# Reshaping a minibinder for a Virgibacillus GRAM domain

The target is a GRAM domain-containing protein from Virgibacillus.

Target sequence: MYLIARQPYSKVERVISSAGQQHIKHQRMMYMYEEEIVTQYHTFPLEIVNDVSFREINGSGGLLYLHTMKGVFTYMVAQPPYLFIQAFKNHVNRW

Starting binder: QIVIFKNMDEFIDFAFKIYDELEAEFEAEGKELTEEDRELLQDMAWAKAMGYADGNEYEFYFFDN

Modelled complex:
């Protein structure tokens, strides 16, 4: 399996205690292979991925969107994921 | 309806509020949620929260049936 690109993202866990709620950020990695994008719980065949985009929320960070036939999946990123998005567009446009 | 978030923490708080609503709906149906189900439910809640931010209604399919 040929790796084209990878993108760090965070998954938020909410912890509720007597003192209130807190957010724990877990570092995860998204991998783009020749035919699919793979995350911890999902494998997205590239044929169902319509687009990859980014929305800035707080300066440099924001949300990466995977627009798929199964829905829009969002991934929290610390910096704009322009290299990952460009790799996706270059790869799917080679045809 | 469009919601404007000042920072990521506001978005996260809003998204978890939606998660709580969705979780309550599934639990009211008598369903026990696995860890994988909770990951999908969070994905659904995030998509819904982004819909408020973007002024869109993003589709998300929790199950394949």
């Amino acid at each position: 399996m040929y790796l084209i690109a990878r993108q760090p993202y965070s998954k938020v866990e909410r912890v509720i205690s007597s003192a209130g709620q807190q957010h724990i950020k877990h570092q995860r990695m998204m991998y783009m292979y020749e035919e699919e994008i793979v995350t911890q719980y999902h494998t997205f065949p590239l044929e169902i991925v319509n687009d990859v985009s980014f929305r800035e929320i707080n300066g440099s960070g924001g949300l990466l969107y995977l627009h798929t036939m199964k829905g829009v999946f969002t991934y929290m990123v610390a910096q704009p994921p322009y290299l990952f998005i460009q790799a996706f567009k270059n790869h799917v446009n080679r045809w | 309806q469009i919601v404007i978030f000042k920072n990521m923490d506001e978005f996260i708080d809003f998204a978890f509020k939606i998660y709580d609503e969705l979780e309550a709906e599934f639990e009211a149906e008598g369903k026990e949620l696995t860890e994988e189900d909770r990951e999908l439910l969070q994905d659904m809640a995030w998509a819904k929260a982004m819909g408020y931010a973007d002024g869109n209604e993003y589709e998300f399919y929790f199950f394949d049936n």

All structures and binding effects here are computed predictions, not measurements.

## Variant 1

The variant with p.Asn7Leu, p.Asp13Ser, p.Phe16Gln and p.Asp54Tyr probably binds far less strongly than the starting design, our baseline. No reliable bound structure emerges. Originally, binder Asp54 forms a salt bridge with target Arg55, Asp13 hydrogen-bonds to target His23, and Phe16 rests on target Val12 and Arg14. Disrupting any of these could contribute.

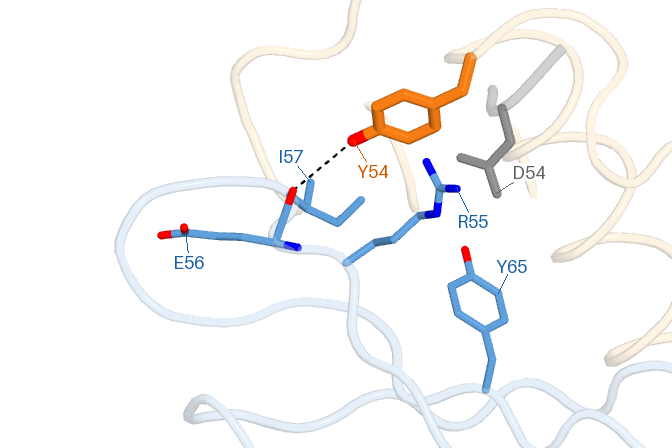
The p.Asp54Tyr change, old side chain gray and new orange, with target Arg55, Glu56, Ile57 and Tyr65 in blue. Dashes in these pictures mark polar contacts in a single prediction; the description keeps to bonds found in a majority of the models.

## Variant 2

What p.Asp9Ser, p.Phe16Ile and p.Tyr19Ile do to predicted binding is weaken it greatly. The binder cannot be placed reliably, so the cause is uncertain. Its first helix loses two aromatic rings near target Arg14, and branched isoleucines may replace them poorly.

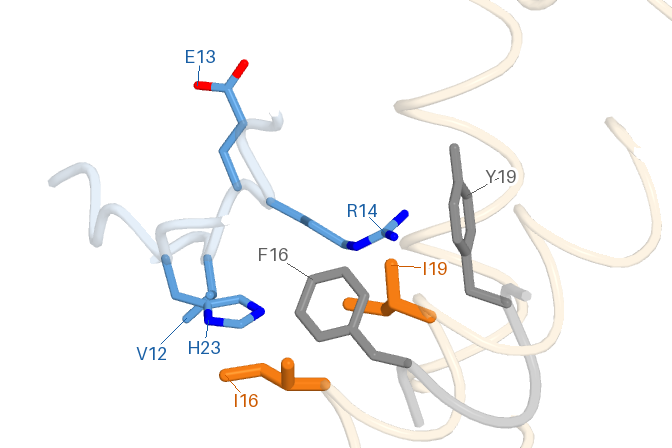
The p.Phe16Ile and p.Tyr19Ile changes, with target Val12, Arg14 and His23.

## Variant 3

Combining p.Phe16Gln, p.Glu36Leu and p.Leu40Tyr produces predicted binding roughly equivalent to the baseline's. Binder Gln16 keeps target Arg14 but loses Val12, and Leu36 only grazes target Tyr41. Possibly compensating, binder Tyr40 meets target His42 and Trp46 settles against target Val12 and Met76. The baseline stays.

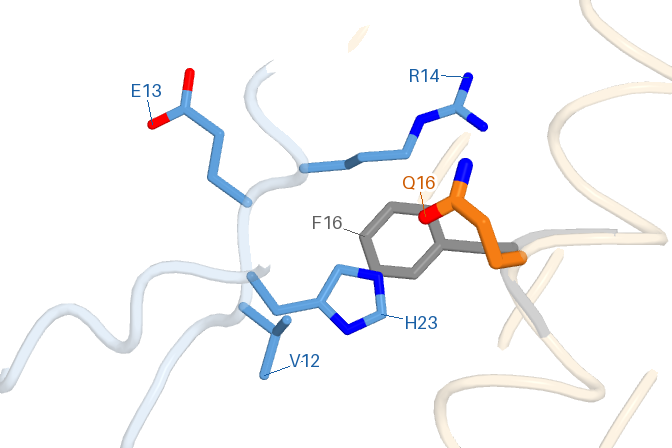
The p.Phe16Gln change, with target Val12, Arg14 and His23.

## Variant 4

Upon p.Glu39Asp, p.Asn56Ile and p.Tyr61Pro, the complex is predicted to form more readily. In the binder's second helix, the shorter Asp39 retains the salt bridge to target Lys11. In the following loop, Pro61 lies against target Phe73. Proline cannot donate a backbone hydrogen bond, and binder Phe62 takes over the backbone link to target Lys70. Binder Ile56 makes no lasting contact. This becomes the baseline.

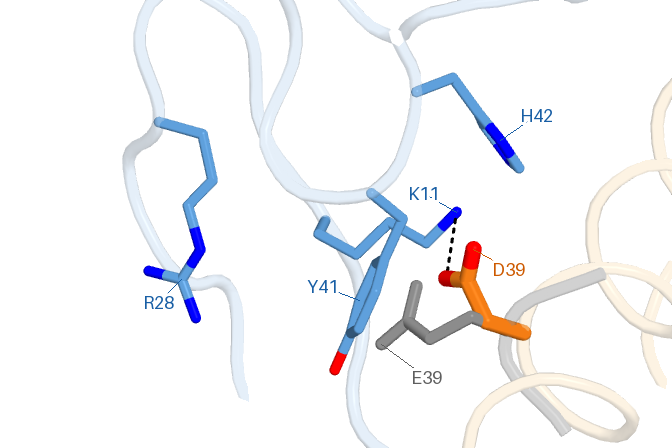
The p.Glu39Asp change, with target Lys11, Arg28, Tyr41 and His42.

## Variant 5

With p.Lys6Arg, p.Asp20Arg and p.Phe60Tyr, binding is expected to be compromised. Binder Asp20 pairs with target Arg14, whereas Arg20 brings two positive charges together, making repulsion a likely cause. The two loop positions only brush the target before and after.

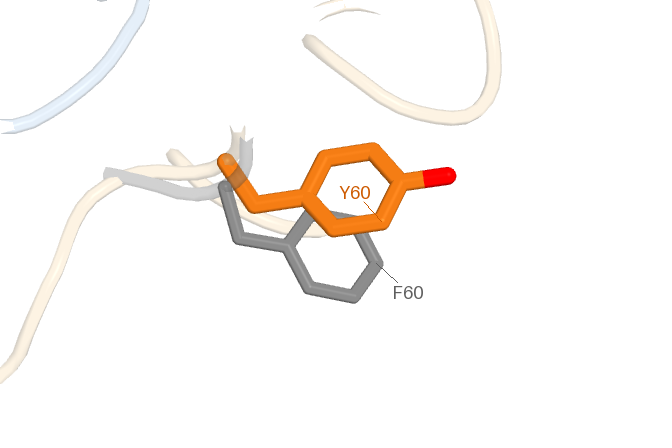
The p.Phe60Tyr change, with no target residue near enough to draw.

## Variant 6

The variant with p.Glu35Asp, p.Asp54Glu and p.Pro61Ala is predicted to bind less strongly. The shorter binder Asp35 loses a hydrogen bond to target Tyr41, while Glu54 keeps the salt bridge to target Arg55 but drops the bond to Tyr65. Binder Ala61 still touches target Phe73. The lost bonds or a floppier loop may be responsible.

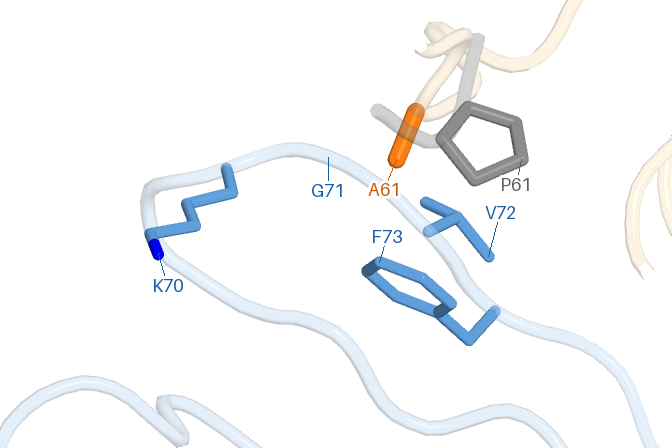
The p.Pro61Ala change, with target Lys70 through Phe73.

## Variant 7

The predicted effect of p.Met8Ser, p.Phe16Trp and p.Ala53Tyr is to weaken binding. Binder Met8 nestles against target Ile57, Gly62 and Met76, a greasy patch that small, polar serine hardly reaches. Binder Trp16 and Tyr53 find new contacts, including target Gln21 and Ile57 respectively, apparently without compensating.

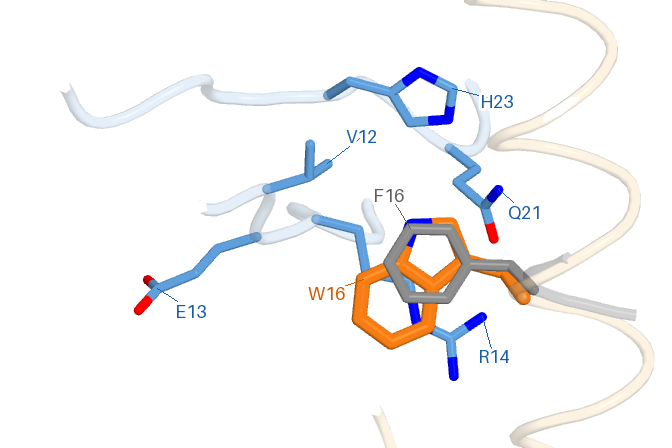
The p.Phe16Trp change, with target Val12, Arg14, Gln21 and His23.

## Variant 8

Introducing p.Asp43Ser, p.Phe60Leu and p.Phe62Lys produces tighter predicted binding. Binder position 43 trades a salt bridge with target Lys11 for hydrogen bonding with Thr74, including its backbone. A small, neutral hydroxyl may suit that strand. Binder Leu60 remains peripheral and Lys62 lets go of target Lys70, so their contacts explain no gain. All three changes carry forward.

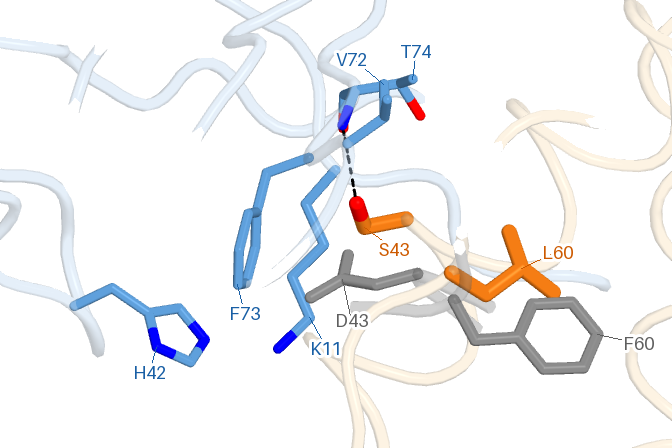
The p.Asp43Ser and p.Phe60Leu changes, with target Lys11, Phe73 and Thr74.

## Variant 9

Upon p.Ser43Glu, p.Ala47Leu and p.Pro61Tyr, the modelled complex forms far less readily. Binder Glu43 loses serine's side-chain bond to target Thr74, and binder Glu59 loses its backbone pairing with target Val72. Although Leu47 adds packing and Tyr61 still meets target Phe73, the bulkier binder residues may disturb the fit along this strand.

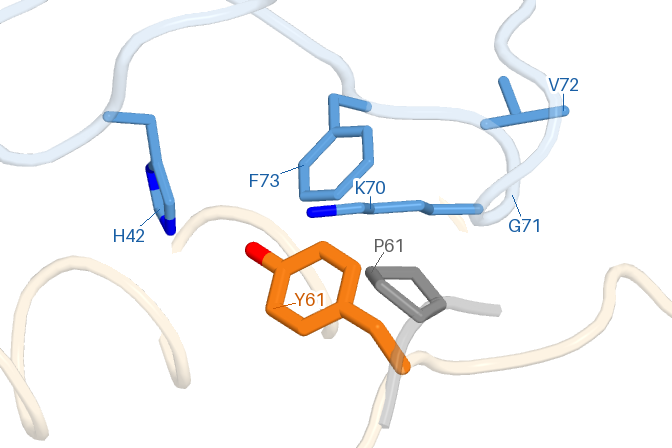
The p.Pro61Tyr change, with target His42 and Lys70 through Phe73.

## Variant 10

With p.Asp13Val, p.Leu41Ile, p.Ala47Gln and p.Glu59Lys, binding is expected to improve. Where binder Ala47 scarcely reaches the target, glutamine's longer amide side chain hydrogen-bonds to target Thr74 and the Val72 backbone, a plausible contribution. Binder Lys59 keeps the backbone pairing with target Val72 and adds contact with Gly71. Binder Val13 gives up hydrogen bonds to target Gln21 and His23, and Ile41 stays off the interface. This is the new baseline.

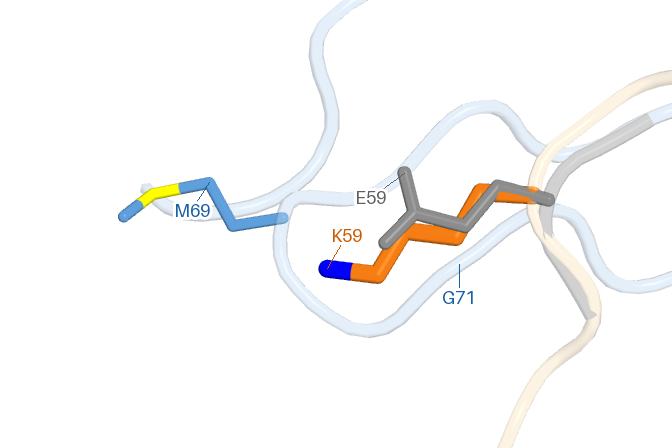
The p.Glu59Lys change, with target Met69 and Gly71.

## Variant 11

The variant with p.Phe11Ile, p.Leu40Tyr, p.Met50Leu and p.Tyr58Phe is predicted to bind far less strongly. Binder Ile11 falls short of target Leu63 and Met76. Lacking a hydroxyl, binder Phe58 loses the hydrogen bond to target Arg55, along with packing against Tyr65, His67 and Val72. These losses seem to outweigh the contacts that binder Tyr40 and Leu50 add.

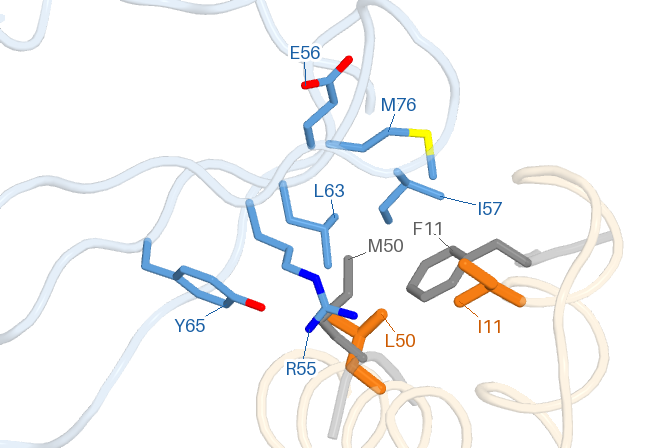
The p.Met50Leu and p.Phe11Ile changes, with target Arg55, Ile57, Leu63 and Met76.

## Variant 12

What p.Asn7Asp, p.Lys31His and p.Tyr58Leu do to computed binding is weaken it sharply. Binder positions 7 and 31 have little or no target contact either way, which points toward Leu58. It keeps none of tyrosine's interactions, and neighbouring Lys59 loses its backbone bond to target Val72.

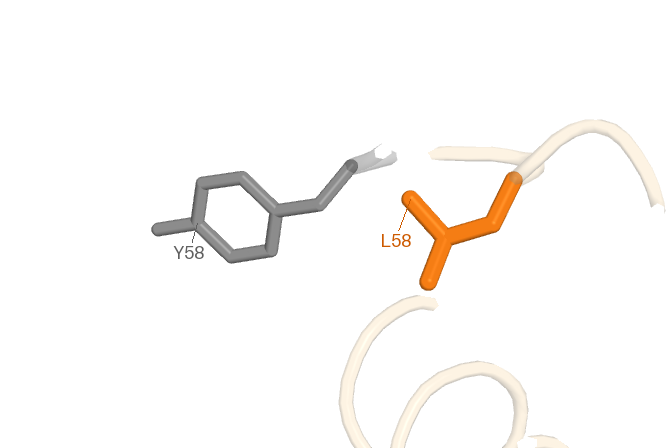
The p.Tyr58Leu change, with the old binder overlaid on the new pose and no target residue near enough to draw.

## Variant 13

Together, p.Asp39Tyr, p.Gln42Glu, p.Gln47Glu and p.Pro61Tyr produce much looser predicted binding. The binder shifts, and its Glu42 replaces Asp39 as the partner of target Lys11. Binder Glu47 detaches from target Val72 and Thr74, perhaps because a carboxylate cannot donate hydrogen bonds as an amide does. Binder Tyr61 also leaves target Phe73.

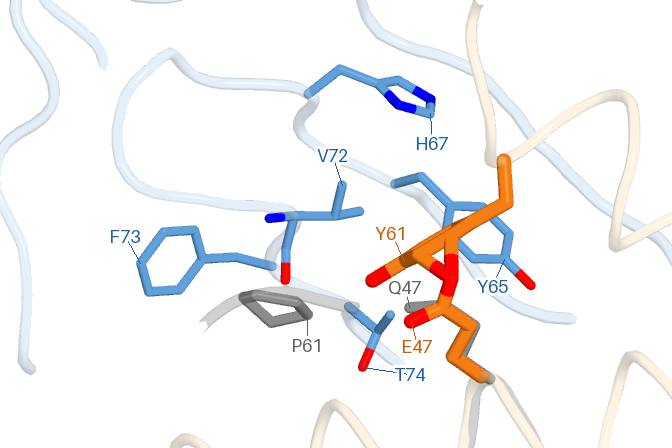
The p.Pro61Tyr and p.Gln47Glu changes, with target Val72, Phe73 and Thr74 and the old binder overlaid on the new pose.

## Variant 14

Upon p.Phe16Gln, p.Trp46Tyr and p.Tyr58Trp, the complex is predicted to form far less readily. Binder positions 16 and 46 both lose target Val12, and Trp58 retains only target Tyr65. Since variant 3 tolerates Gln16, the two aromatic swaps are likelier causes, suggesting that ring shape matters.

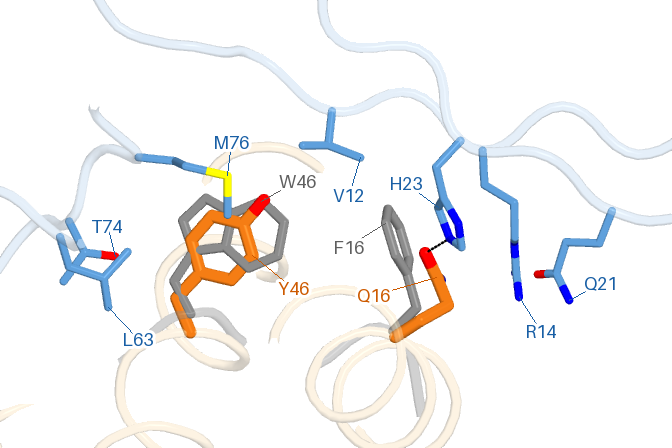
The p.Trp46Tyr and p.Phe16Gln changes, with target Val12, Arg14, Leu63 and Met76.

## Variant 15

With p.Phe5Met, p.Phe11Met and p.Ser43His, binding is expected to be severely compromised. Binder position 5 has little contact to lose, but Met11, like isoleucine earlier, misses target Leu63 and Met76. Binder His43 still bonds to target Thr74, though its bulk may displace binder Gln47, which loses its hydrogen bond to target Val72.

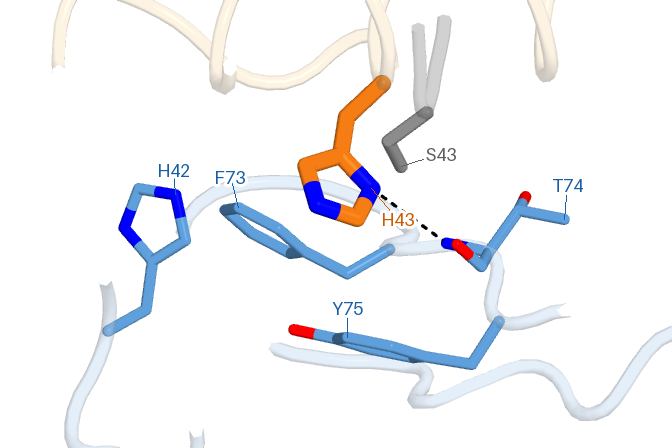
The p.Ser43His change, with target His42, Phe73, Thr74 and Tyr75.

## Variant 16

The variant with p.Ile12Val, p.Glu36Tyr and p.Lys59Ser is predicted to bind less strongly. Binder Val12 keeps isoleucine's partners, Tyr36 gains target His42, and Ser59 preserves its backbone bond while losing target Gly71. Binder Trp46 slips off target Thr74. These mixed contacts do not clearly explain the decline.

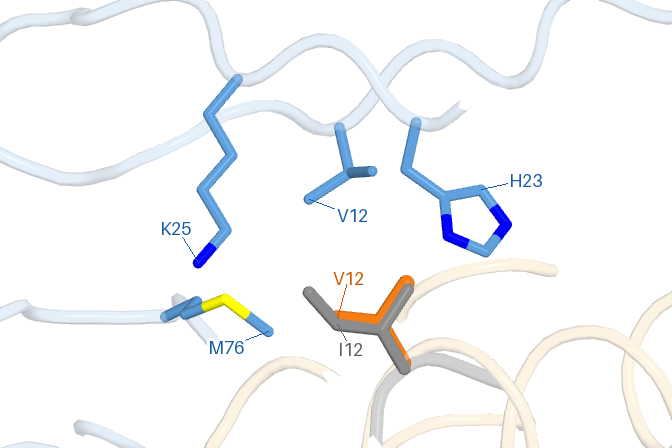
The binder's p.Ile12Val change, with target Val12, His23, Lys25 and Met76.

## Variant 17

The computed effect of p.Val13Ile, p.Asp39Ala and p.Met50Val is to weaken binding greatly. Binder Ala39 cannot form a salt bridge with target Lys11, and short Val50 only skims target Ile57 and Leu63. Binder Tyr58 also loses much of its hold. New packing between binder Ile13 and target His23 apparently cannot offset this.

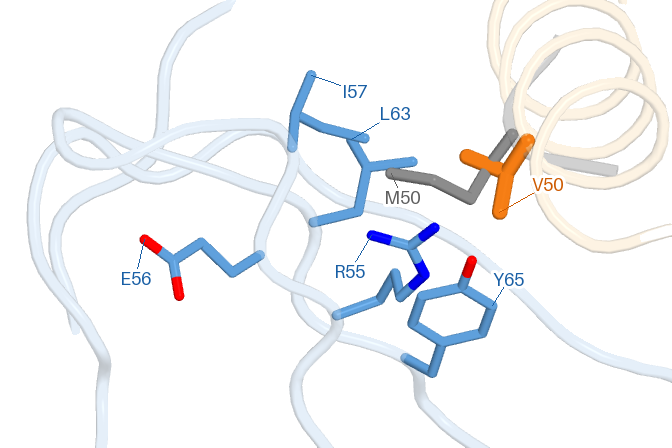
The p.Met50Val change, with target Arg55, Ile57, Leu63 and Tyr65.

## What this target wants

The best design is variant 10, which includes the changes from variants 4 and 8. Its predicted binding is far better than the starting design's, and its interface is modelled confidently.

Final binder: QIVIFKNMDEFIVFAFKIYDELEAEFEAEGKELTEEDRDLIQSMAWQKAMGYADGIEYKLPKFDN

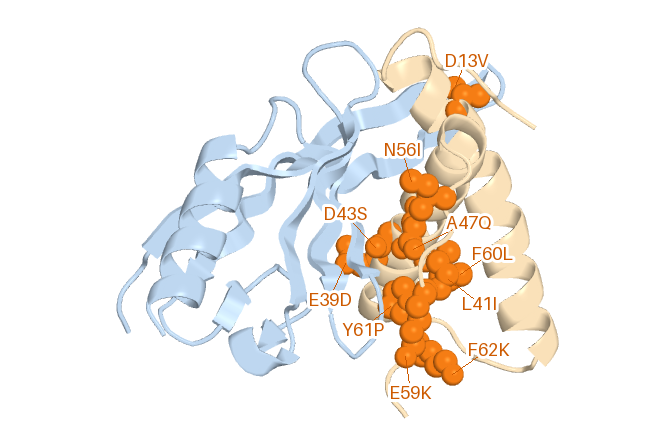
The final complex, target pale blue and binder pale orange, with side chains that differ from the start as orange spheres.

The predictions favor large hydrophobic side chains over target Val12, Ile57, Leu63 and Met76, supplied by binder Met8, Phe11, Ile12, Phe16, Trp46 and Met50. Around them, acidic binder residues 9, 20 and 39 pair with target Lys25, Arg14 and Lys11, respectively.

Along the target strand from Val72 to Thr74, the favored binder offers a small hydroxyl at 43, an amide at 47, backbone pairing at 59 and proline at 61. Binder Tyr58 appears to anchor the loop with both ring and hydroxyl, as variants carrying phenylalanine, leucine or tryptophan there all fare far worse.

The predictions argue against shrinking the hydrophobic residues at binder positions 8, 11, 46 and 50, enlarging Ser43, replacing Tyr58, or facing target Arg14 with a positive charge. Because every variant combines several changes, each single-position preference remains an inference.